# An antibody Fv against Exportin-4, swap by swap

Let's start with the surface our binder covers. It is a mostly helical patch on Exportin-4, a nuclear transport receptor, where polar and charged side chains sit among hydrophobic ones. Our target sequence may represent just one domain of the protein.

The target: MMAAALGPPEVIAQLENAAKVLMAPPSMVNTEQRQHAEHIFLSFRKSKSPFAVCKHILETSKVDYVLFQAATAIMEAVVREWILLEKASIESLRTFLLTYVLQRPHKLWPVQFSLHC

The starting antibody Fv: VH: EVQLVQSGAEVKKPGESLKISCKGSGYSFTDSYIGWVRQMPGKGLEWMGVIDMDDSYTRYSPSFQGQVTISADKSISTAYLQWSSLKASDTAMYYCARDLFGFIVLDDEVDESVWGKGTTVTVSS VL: QSVLTQPPSASGTPGQRVTISCSGSSSNIEKNVVYWYQQLPGTAPKLFIYRNNERPSGVPDRFSGSKSGTSASLAISGLRSEDEADYYCAADDIENFLFVFGTGTKVTVL

Predicted complex (target, then binder):
Amino acid sequence: MMAAALGPPEVIAQLENAAKVLMAPPSMVNTEQRQHAEHIFLSFRKSKSPFAVCKHILETSKVDYVLFQAATAIMEAVVREWILLEKASIESLRTFLLTYVLQRPHKLWPVQFSLHC
Amino acid sequence: EVQLVQSGAEVKKPGESLKISCKGSGYSFTDSYIGWVRQMPGKGLEWMGVIDMDDSYTRYSPSFQGQVTISADKSISTAYLQWSSLKASDTAMYYCARDLFGFIVLDDEVDESVWGKGTTVTVSS
Amino acid sequence: QSVLTQPPSASGTPGQRVTISCSGSSSNIEKNVVYWYQQLPGTAPKLFIYRNNERPSGVPDRFSGSKSGTSASLAISGLRSEDEADYYCAADDIENFLFVFGTGTKVTVL
């Protein structure tokens, strides 16, 4: 594992803060703040080769929305970068995600996520 | 390589409109945020706002909200900063730069931060 | 409005270590990454530190960044005459969705 692949430690705090904004009542945040929080996740989802960072997020965050976004980012990155990934790496990621999802009590995880695995 | 080319110096009178430009080259149109920075003579740097060149998502500093318009023309990889009615207090150097947006990105070109050379705007009677 | 506060000036003789403080808040420095920019007279700012303590390619390793709590610091070891410039800290402010510059520090080499 290469330490440089994890990115800055503040990234989890950023994602958790954005999730808090998206869940906040309208009296606490305005529309522009919500749009920016949504944009943070959209930008995160576009990350190139986010696998190590997202696996770390899945292992350390306790915020359900952040966990969902990290898992989604892995799946979207596999789809975008499939040609560049070794088959063994794809199978390792698939096994990790399936094991992770099955170990969680989140019954509302999207069926689409499971199918991409 | 990646460059930001800003439009030339402007000398204007109060009340006139102005639109200055920042054209990118050597980068993917959809992968960039362009921030605008004001520096008044002898003063520090002030973040004015940012635009996502992919979808024109725009964020303004509260100090500049309603005072300027940030926009983009995606077809020519160009961002704009625009005033409808200039004031003498708008006299400053204006920079554009990549990636001056208030959030953290992964595996990004942040360490390759690119700034334009600036556009001097002078507003005087 | 969020503002990052820096001393207006700092100085040293060649070879000395100079530090520049940057004071912010929990919404910016504490919870987000910090950047440092050098601005030589008459030129655009140049990124010297990103992600709190990382240097872009081409920035000498005598420049170092750190942060603790709501404060950040830029250190210049082995001060040289070419380091005479204005230095700005900056940070994201994810709670307010802003990018914020510090007030700036003029470094003078004596």

Everything you'll see, structures and changes in binding alike, comes from prediction, with nothing measured at the bench. Numbering runs sequentially along each chain. Antibody residues are labelled heavy or light, and all others belong to the target. At each step, a script makes swaps in the best design so far, which I'll call the reference.

## 1. Heavy p.Leu106Asp and light p.Glu95Pro

Heavy Leu106, in CDR-H3, rests against target Val11, Phe44, Ser47 and Val53. Light Glu95, in CDR-L3, only grazes Asn17 and Gln33.

With this pair, predicted binding is far looser, so the reference stands. The model cannot place the variant reliably. A carboxylate would be costly to bury in that greasy patch, but the proline could also distort its loop, and we can't separate the effects.

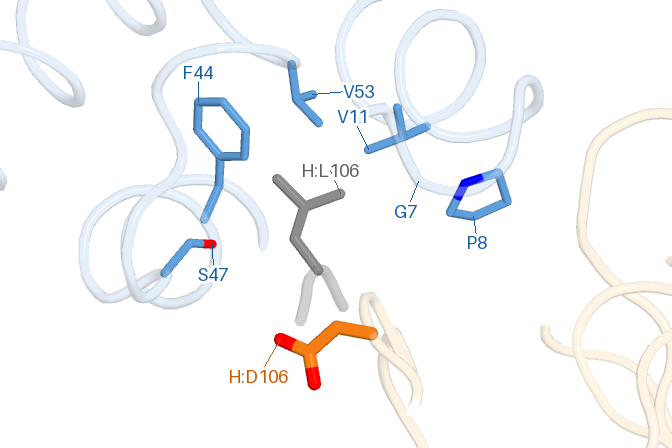
Heavy p.Leu106Asp is laid onto the earlier pose near target Val11, Phe44, Ser47 and Val53, with the old side chain gray, the new one orange and the target blue. The close-ups each come from a single predicted structure, whose polar contacts are dashed; some don't hold up in repeat predictions, and the text doesn't count them.

## 2. Heavy p.Tyr57Ile and light p.Val33Ile

Heavy Tyr57, in CDR-H2, lies against target Gln35, His36 and His39 and hydrogen-bonds to His36. Light Val33, in CDR-L1, contacts Glu10.

The sequence containing both swaps is predicted to bind more loosely, and we leave it. No trustworthy pose emerges. Isoleucine lacks tyrosine's flat ring and hydroxyl, which may matter beside those histidines, though extra bulk at light 33 could contribute.

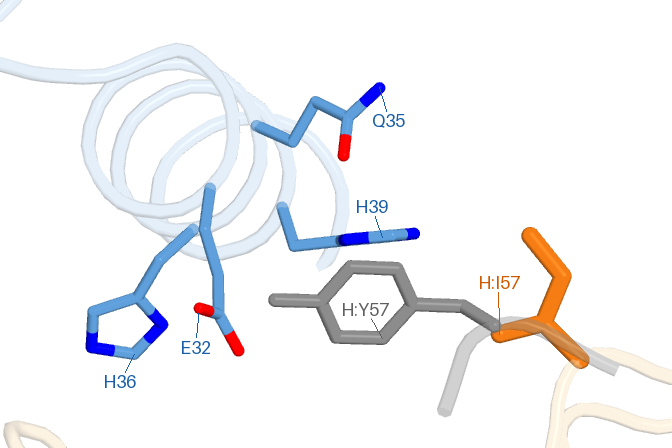
Heavy p.Tyr57Ile appears with target Glu32, Gln35, His36 and His39.

## 3. Light p.Phe97Tyr

Light Phe97, in CDR-L3, nestles among target Val21, Gln33, His36 and Ile40.

This variant is expected to bind about as tightly as the reference, which we keep. The tyrosine holds on to His36 and Ile40 but gives up Val21 and Gln33. Elsewhere, heavy Asp107 meets Lys48 and heavy Phe103 leaves His36. The site apparently accepts either ring, with no net reward for the hydroxyl.

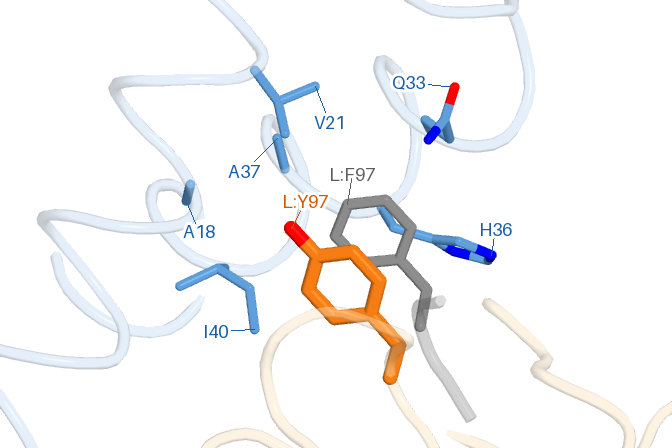
Light p.Phe97Tyr is shown among target Val21, Gln33, His36 and Ile40.

## 4. Heavy p.Tyr57Asp

Now we change heavy Tyr57 alone, the ring covering target Gln35, His36 and His39.

Given this swap, the model expects greatly diminished binding, and we discard it. Again there is no dependable pose. Aspartate is probably too short to replace the packing, and it brings a negative charge near target Glu32. With only one change, we can say the prediction depends on this position.

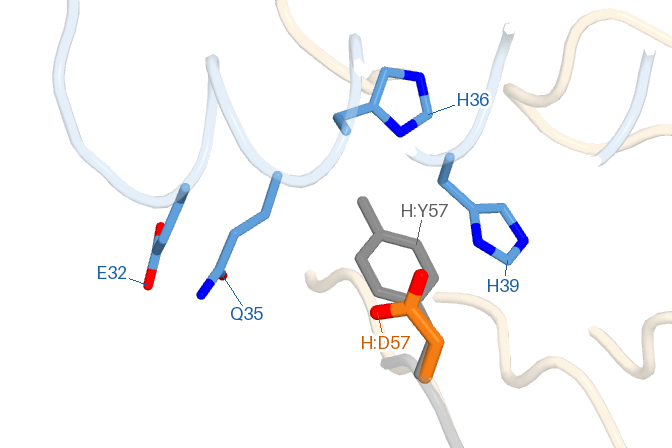
Heavy p.Tyr57Asp is overlaid on the earlier pose beside target Glu32, Gln35, His36 and His39.

## 5. Heavy p.Tyr33His and heavy p.Leu106Ile

Heavy Tyr33, in CDR-H1, both touches and hydrogen-bonds to target His39. Heavy Leu106 occupies the patch of Val11, Phe44, Ser47 and Val53.

With these swaps, predicted affinity increases, and we have a new reference. Heavy His33 makes no lasting contact. Heavy Ile106 loses Val11, keeps the rest, and adds a hydrogen bond from its backbone to Ser47, while light Asp92 gains one to Gln14. Isoleucine may seat the loop better while staying hydrophobic, but neither swap can claim the gain alone.

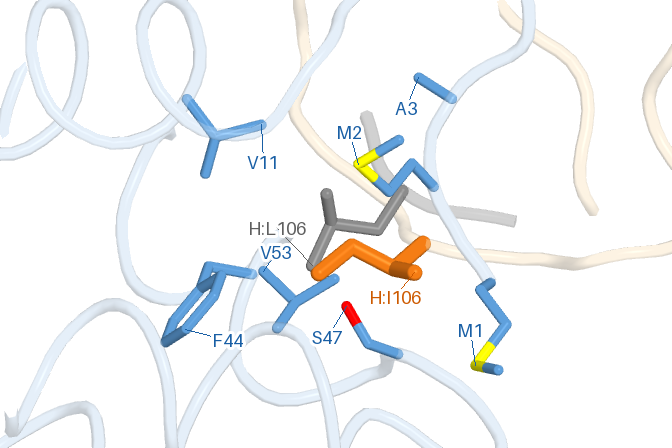
Heavy p.Leu106Ile is drawn with target Val11, Phe44, Ser47 and Val53.

## 6. Light p.Tyr50Val

Light Tyr50 is a framework residue that just brushes target Ala4.

Here the computed binding is looser, so the swap is dropped. Valine has no persistent target contact, and the bond between light Asp92 and Gln14 disappears. Such a faint original contact hardly explains the loss; perhaps the tyrosine supports the neighbouring loops.

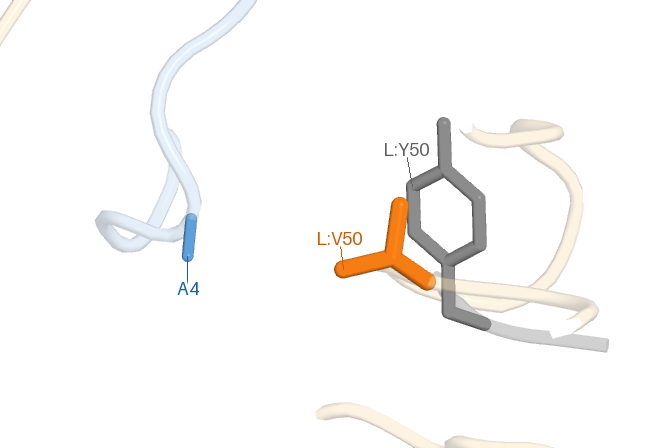
Light p.Tyr50Val is shown near target Ala4.

## 7. Heavy p.Gly102Pro and light p.Asn32Ser

Heavy Gly102, in CDR-H3, skims target Gln14 and Ile40. Light Asn32, in CDR-L1, also skims Gln14.

The sequence containing this pair is predicted to bind more tightly and becomes the reference. The proline grazes Gln14 and His36, and the serine grazes Glu10. Heavy Asp107 now lies against Lys48 and hydrogen-bonds to its backbone, and heavy Glu109 reaches Met2.

In exchange, heavy Asp31 loses a salt bridge to Lys48, and hydrogen bonds vanish from heavy Asp55 to His39 and from heavy Tyr57 to the His36 backbone. Proline might stiffen the loop in a useful shape, although the serine's share is unknown.

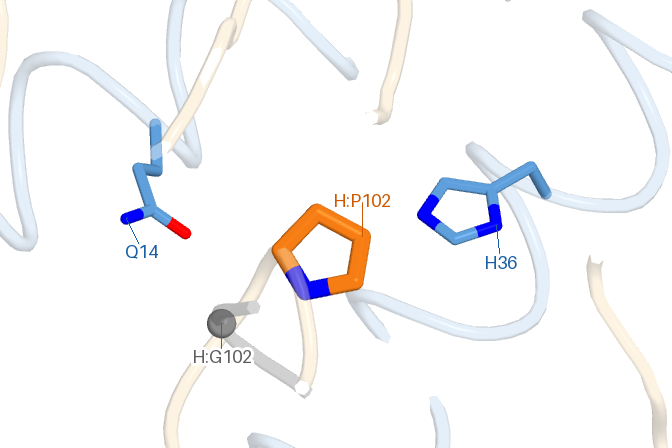
Heavy p.Gly102Pro appears beside target Gln14 and His36.

## 8. Heavy p.Asp55Lys and heavy p.Ile106Gln

Heavy Asp55, in CDR-H2, sits just within reach of target His39. Heavy Ile106 presses on Phe44, Ser47 and Val53.

This variant is expected to bind far less tightly than the reference, so we set it aside. Its pose is uncertain. As in step 1, a polar residue at heavy 106 accompanies a large drop, suggesting that the patch prefers hydrocarbon. Still, the charge reversal at heavy 55 could be responsible too.

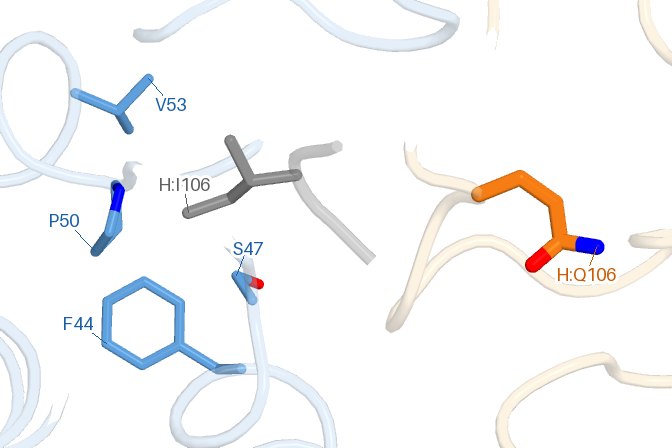
Heavy p.Ile106Gln is laid onto the earlier pose by target Phe44, Ser47, Pro50 and Val53.

## 9. Heavy p.Phe101Lys

Heavy Phe101 sits in CDR-H3 without any consistent hold on the target.

Given the lysine, the model expects improved binding, and this becomes our reference. The lysine makes no regular contact either, but the pose shifts. Heavy His33 now hydrogen-bonds to His39, while heavy Ile104 meets Glu10 and bonds through its backbone to Gln14. Contacts with Met2, Ala3 and Leu6, at the start of the target chain, fall away. The benefit seems indirect, perhaps from the loop settling differently.

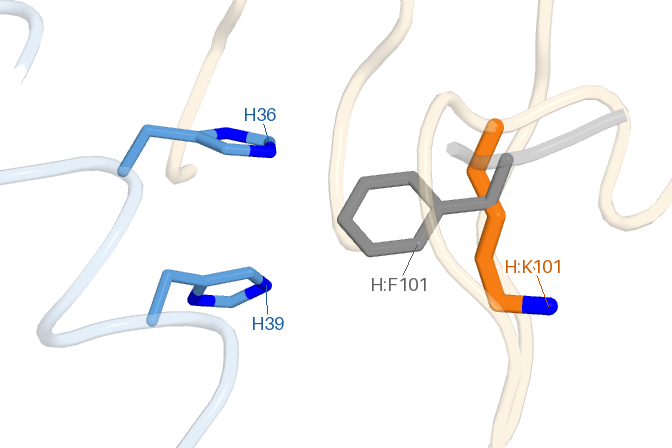
Heavy p.Phe101Lys is drawn with target His36 and His39.

## 10. Heavy p.Phe103Ser

Heavy Phe103, in CDR-H3, spans target His36, His39, Ile40 and Ser43.

With serine here, predicted affinity falls sharply, and we keep phenylalanine. The pose moves: the serine touches Leu6 and its backbone bonds to Gln14. Heavy Ile104 trades Glu10 for Gln14 and Ile40, heavy Pro102 leaves His36, and heavy His33 loses its bond to His39. Serine is probably too small to fill the ring's place, and the new contacts don't compensate.

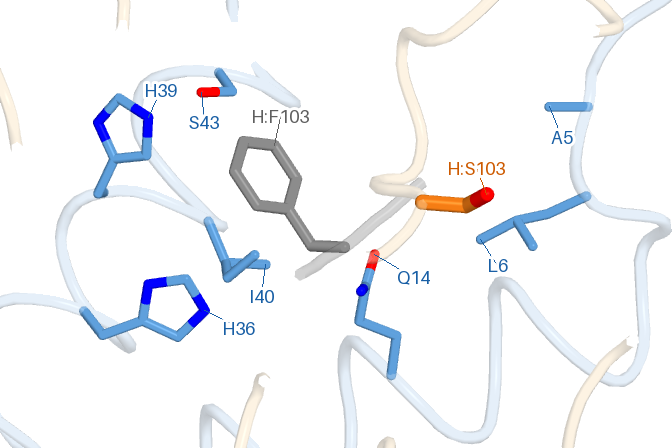
Heavy p.Phe103Ser is shown with target Leu6, Gln14, His36, His39, Ile40 and Ser43.

## 11. Heavy p.His33Tyr and heavy p.Ser113Gln

Heavy His33 hydrogen-bonds to target His39, and this swap restores the starting residue. Heavy Ser113, in CDR-H3, has no stable target contact.

For this pair, modelled binding is looser, and the reference stays. Yet the tyrosine touches His39 and bonds to both His39 and Ser43, while the glutamine remains unengaged. The pose shifts, bringing light Arg51 onto Ala5 and Leu6, but parting heavy Asp107 from Ser47 and light Asn52 from Glu10. A richer local fit may come at the expense of the wider interface.

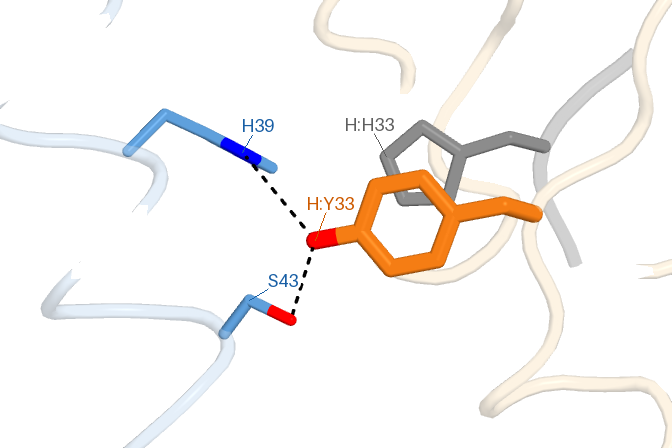
Heavy p.His33Tyr appears with target His39 and Ser43.

## 12. Heavy p.Ser113Gln

Now we take the swap at heavy Ser113 by itself, where the serine has no settled partner on the target.

The sequence containing it shows essentially unchanged predicted binding, and we don't adopt it. Glutamine finds no partner either. That points to the tyrosine as the likely cause of the loss in step 11, so histidine seems the better fit at heavy 33 in this background.

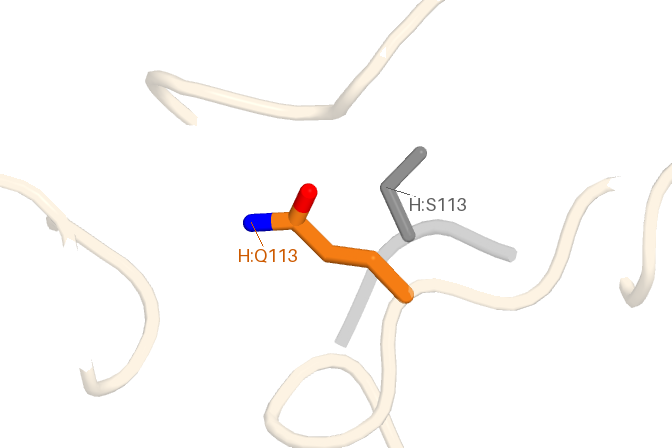
Heavy p.Ser113Gln is shown with no target residue close enough to draw.

## 13. Heavy p.Val110Pro

Heavy Val110, also in CDR-H3, makes no sustained contact with the target.

This variant is computed to bind about as tightly as the reference, which stays in place. Proline likewise stays clear of the target. Restricting the backbone at this point apparently makes little difference.

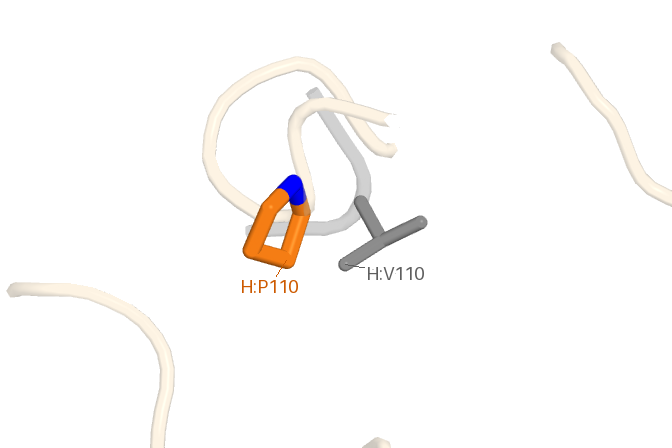
Heavy p.Val110Pro appears without any target residue nearby.

## 14. Light p.Glu30Gly

Light Glu30, in CDR-L1, has no regular partner on the target.

Given glycine, the model expects roughly unaltered binding, so we retain glutamate. Glycine doesn't engage the target, although salt bridges appear from heavy Asp31 to Lys48 and heavy Asp52 to Lys46, and light Ile94 packs against Asn17. Notice that added contacts need not improve the prediction; exposed salt bridges often contribute little.

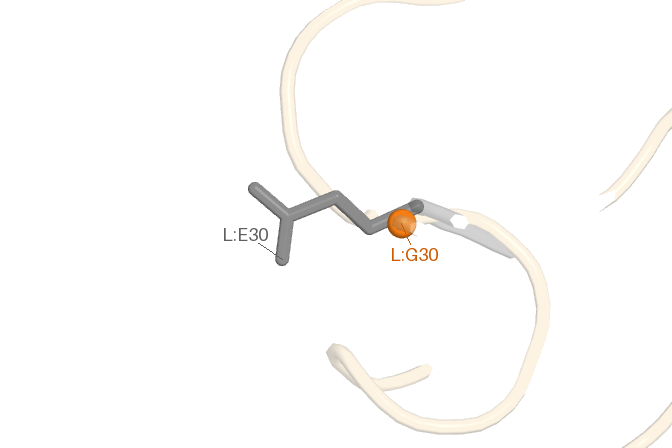
Light p.Glu30Gly is drawn with no target residue in range.

## 15. Heavy p.Tyr57Arg and light p.Ser32Ala

Heavy Tyr57 still covers target Gln35, His36 and His39, with its hydrogen bond to His36. Light Ser32 only brushes Glu10.

With these swaps, predicted affinity decreases steeply, and we reject them. The model finds no convincing pose. Arginine is long and can donate hydrogen bonds, but it may not reproduce the ring's fit. That agrees with steps 2 and 4, though we can't exclude an effect of the alanine.

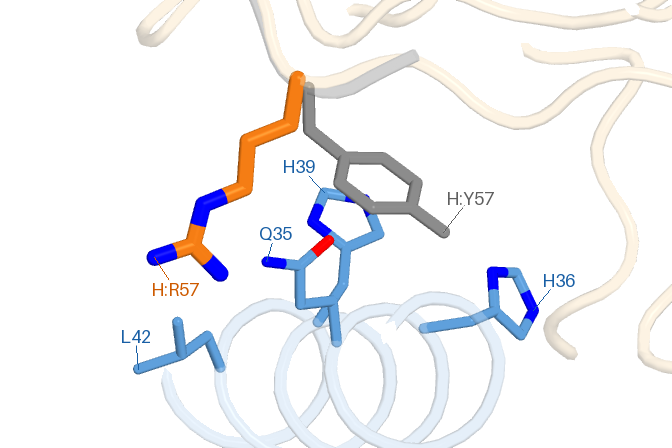
Heavy p.Tyr57Arg is shown with target Gln35, His36, His39 and Leu42.

## What this target wants

The best design overall comes from step 9. It carries heavy p.Tyr33His, p.Phe101Lys, p.Gly102Pro and p.Leu106Ile, plus light p.Asn32Ser. Its predicted binding is far better than the start's, with moderate confidence in the interface.

The final sequence: VH: EVQLVQSGAEVKKPGESLKISCKGSGYSFTDSHIGWVRQMPGKGLEWMGVIDMDDSYTRYSPSFQGQVTISADKSISTAYLQWSSLKASDTAMYYCARDLKPFIVIDDEVDESVWGKGTTVTVSS VL: QSVLTQPPSASGTPGQRVTISCSGSSSNIEKSVVYWYQQLPGTAPKLFIYRNNERPSGVPDRFSGSKSGTSASLAISGLRSEDEADYYCAADDIENFLFVFGTGTKVTVL

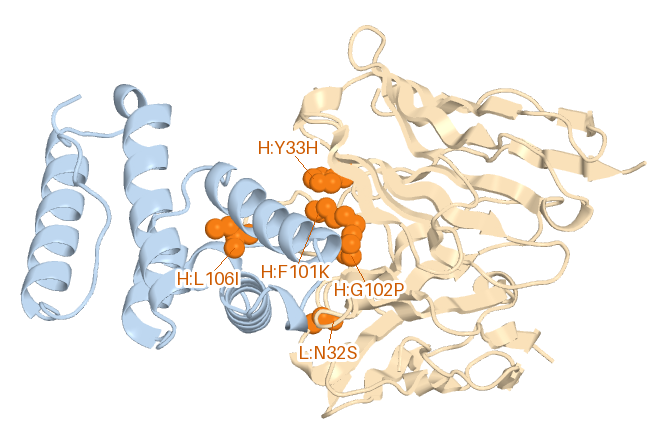
The final complex has the target in pale blue and the binder in pale orange, with orange spheres marking side chains that differ from the start.

So what do the predictions favor? Above all, they favor aromatic rings around target His36, His39 and Ile40: tyrosine at heavy 57 and phenylalanine at heavy 103. Light 97 adjoins them and tolerates phenylalanine or tyrosine. At heavy 106, they appear to favor an aliphatic side chain facing Val11, Ser47, Pro50 and Val53, though that evidence comes from paired swaps.

Around these anchors, the preferred design uses histidine at heavy 33 to bond with His39, lysine at heavy 101, and proline at heavy 102 together with serine at light 32. Heavy Asp54 pairs with Lys46, and light Asn52 and Lys67 meet Glu10, but these contacts remain untested. The swaps tried at heavy 110, heavy 113 and light 30 matter little.

The predictions argue against giving up the rings at heavy 57 and 103, putting polar or charged groups at heavy 106, and shrinking light Tyr50, even though it hardly reaches the target.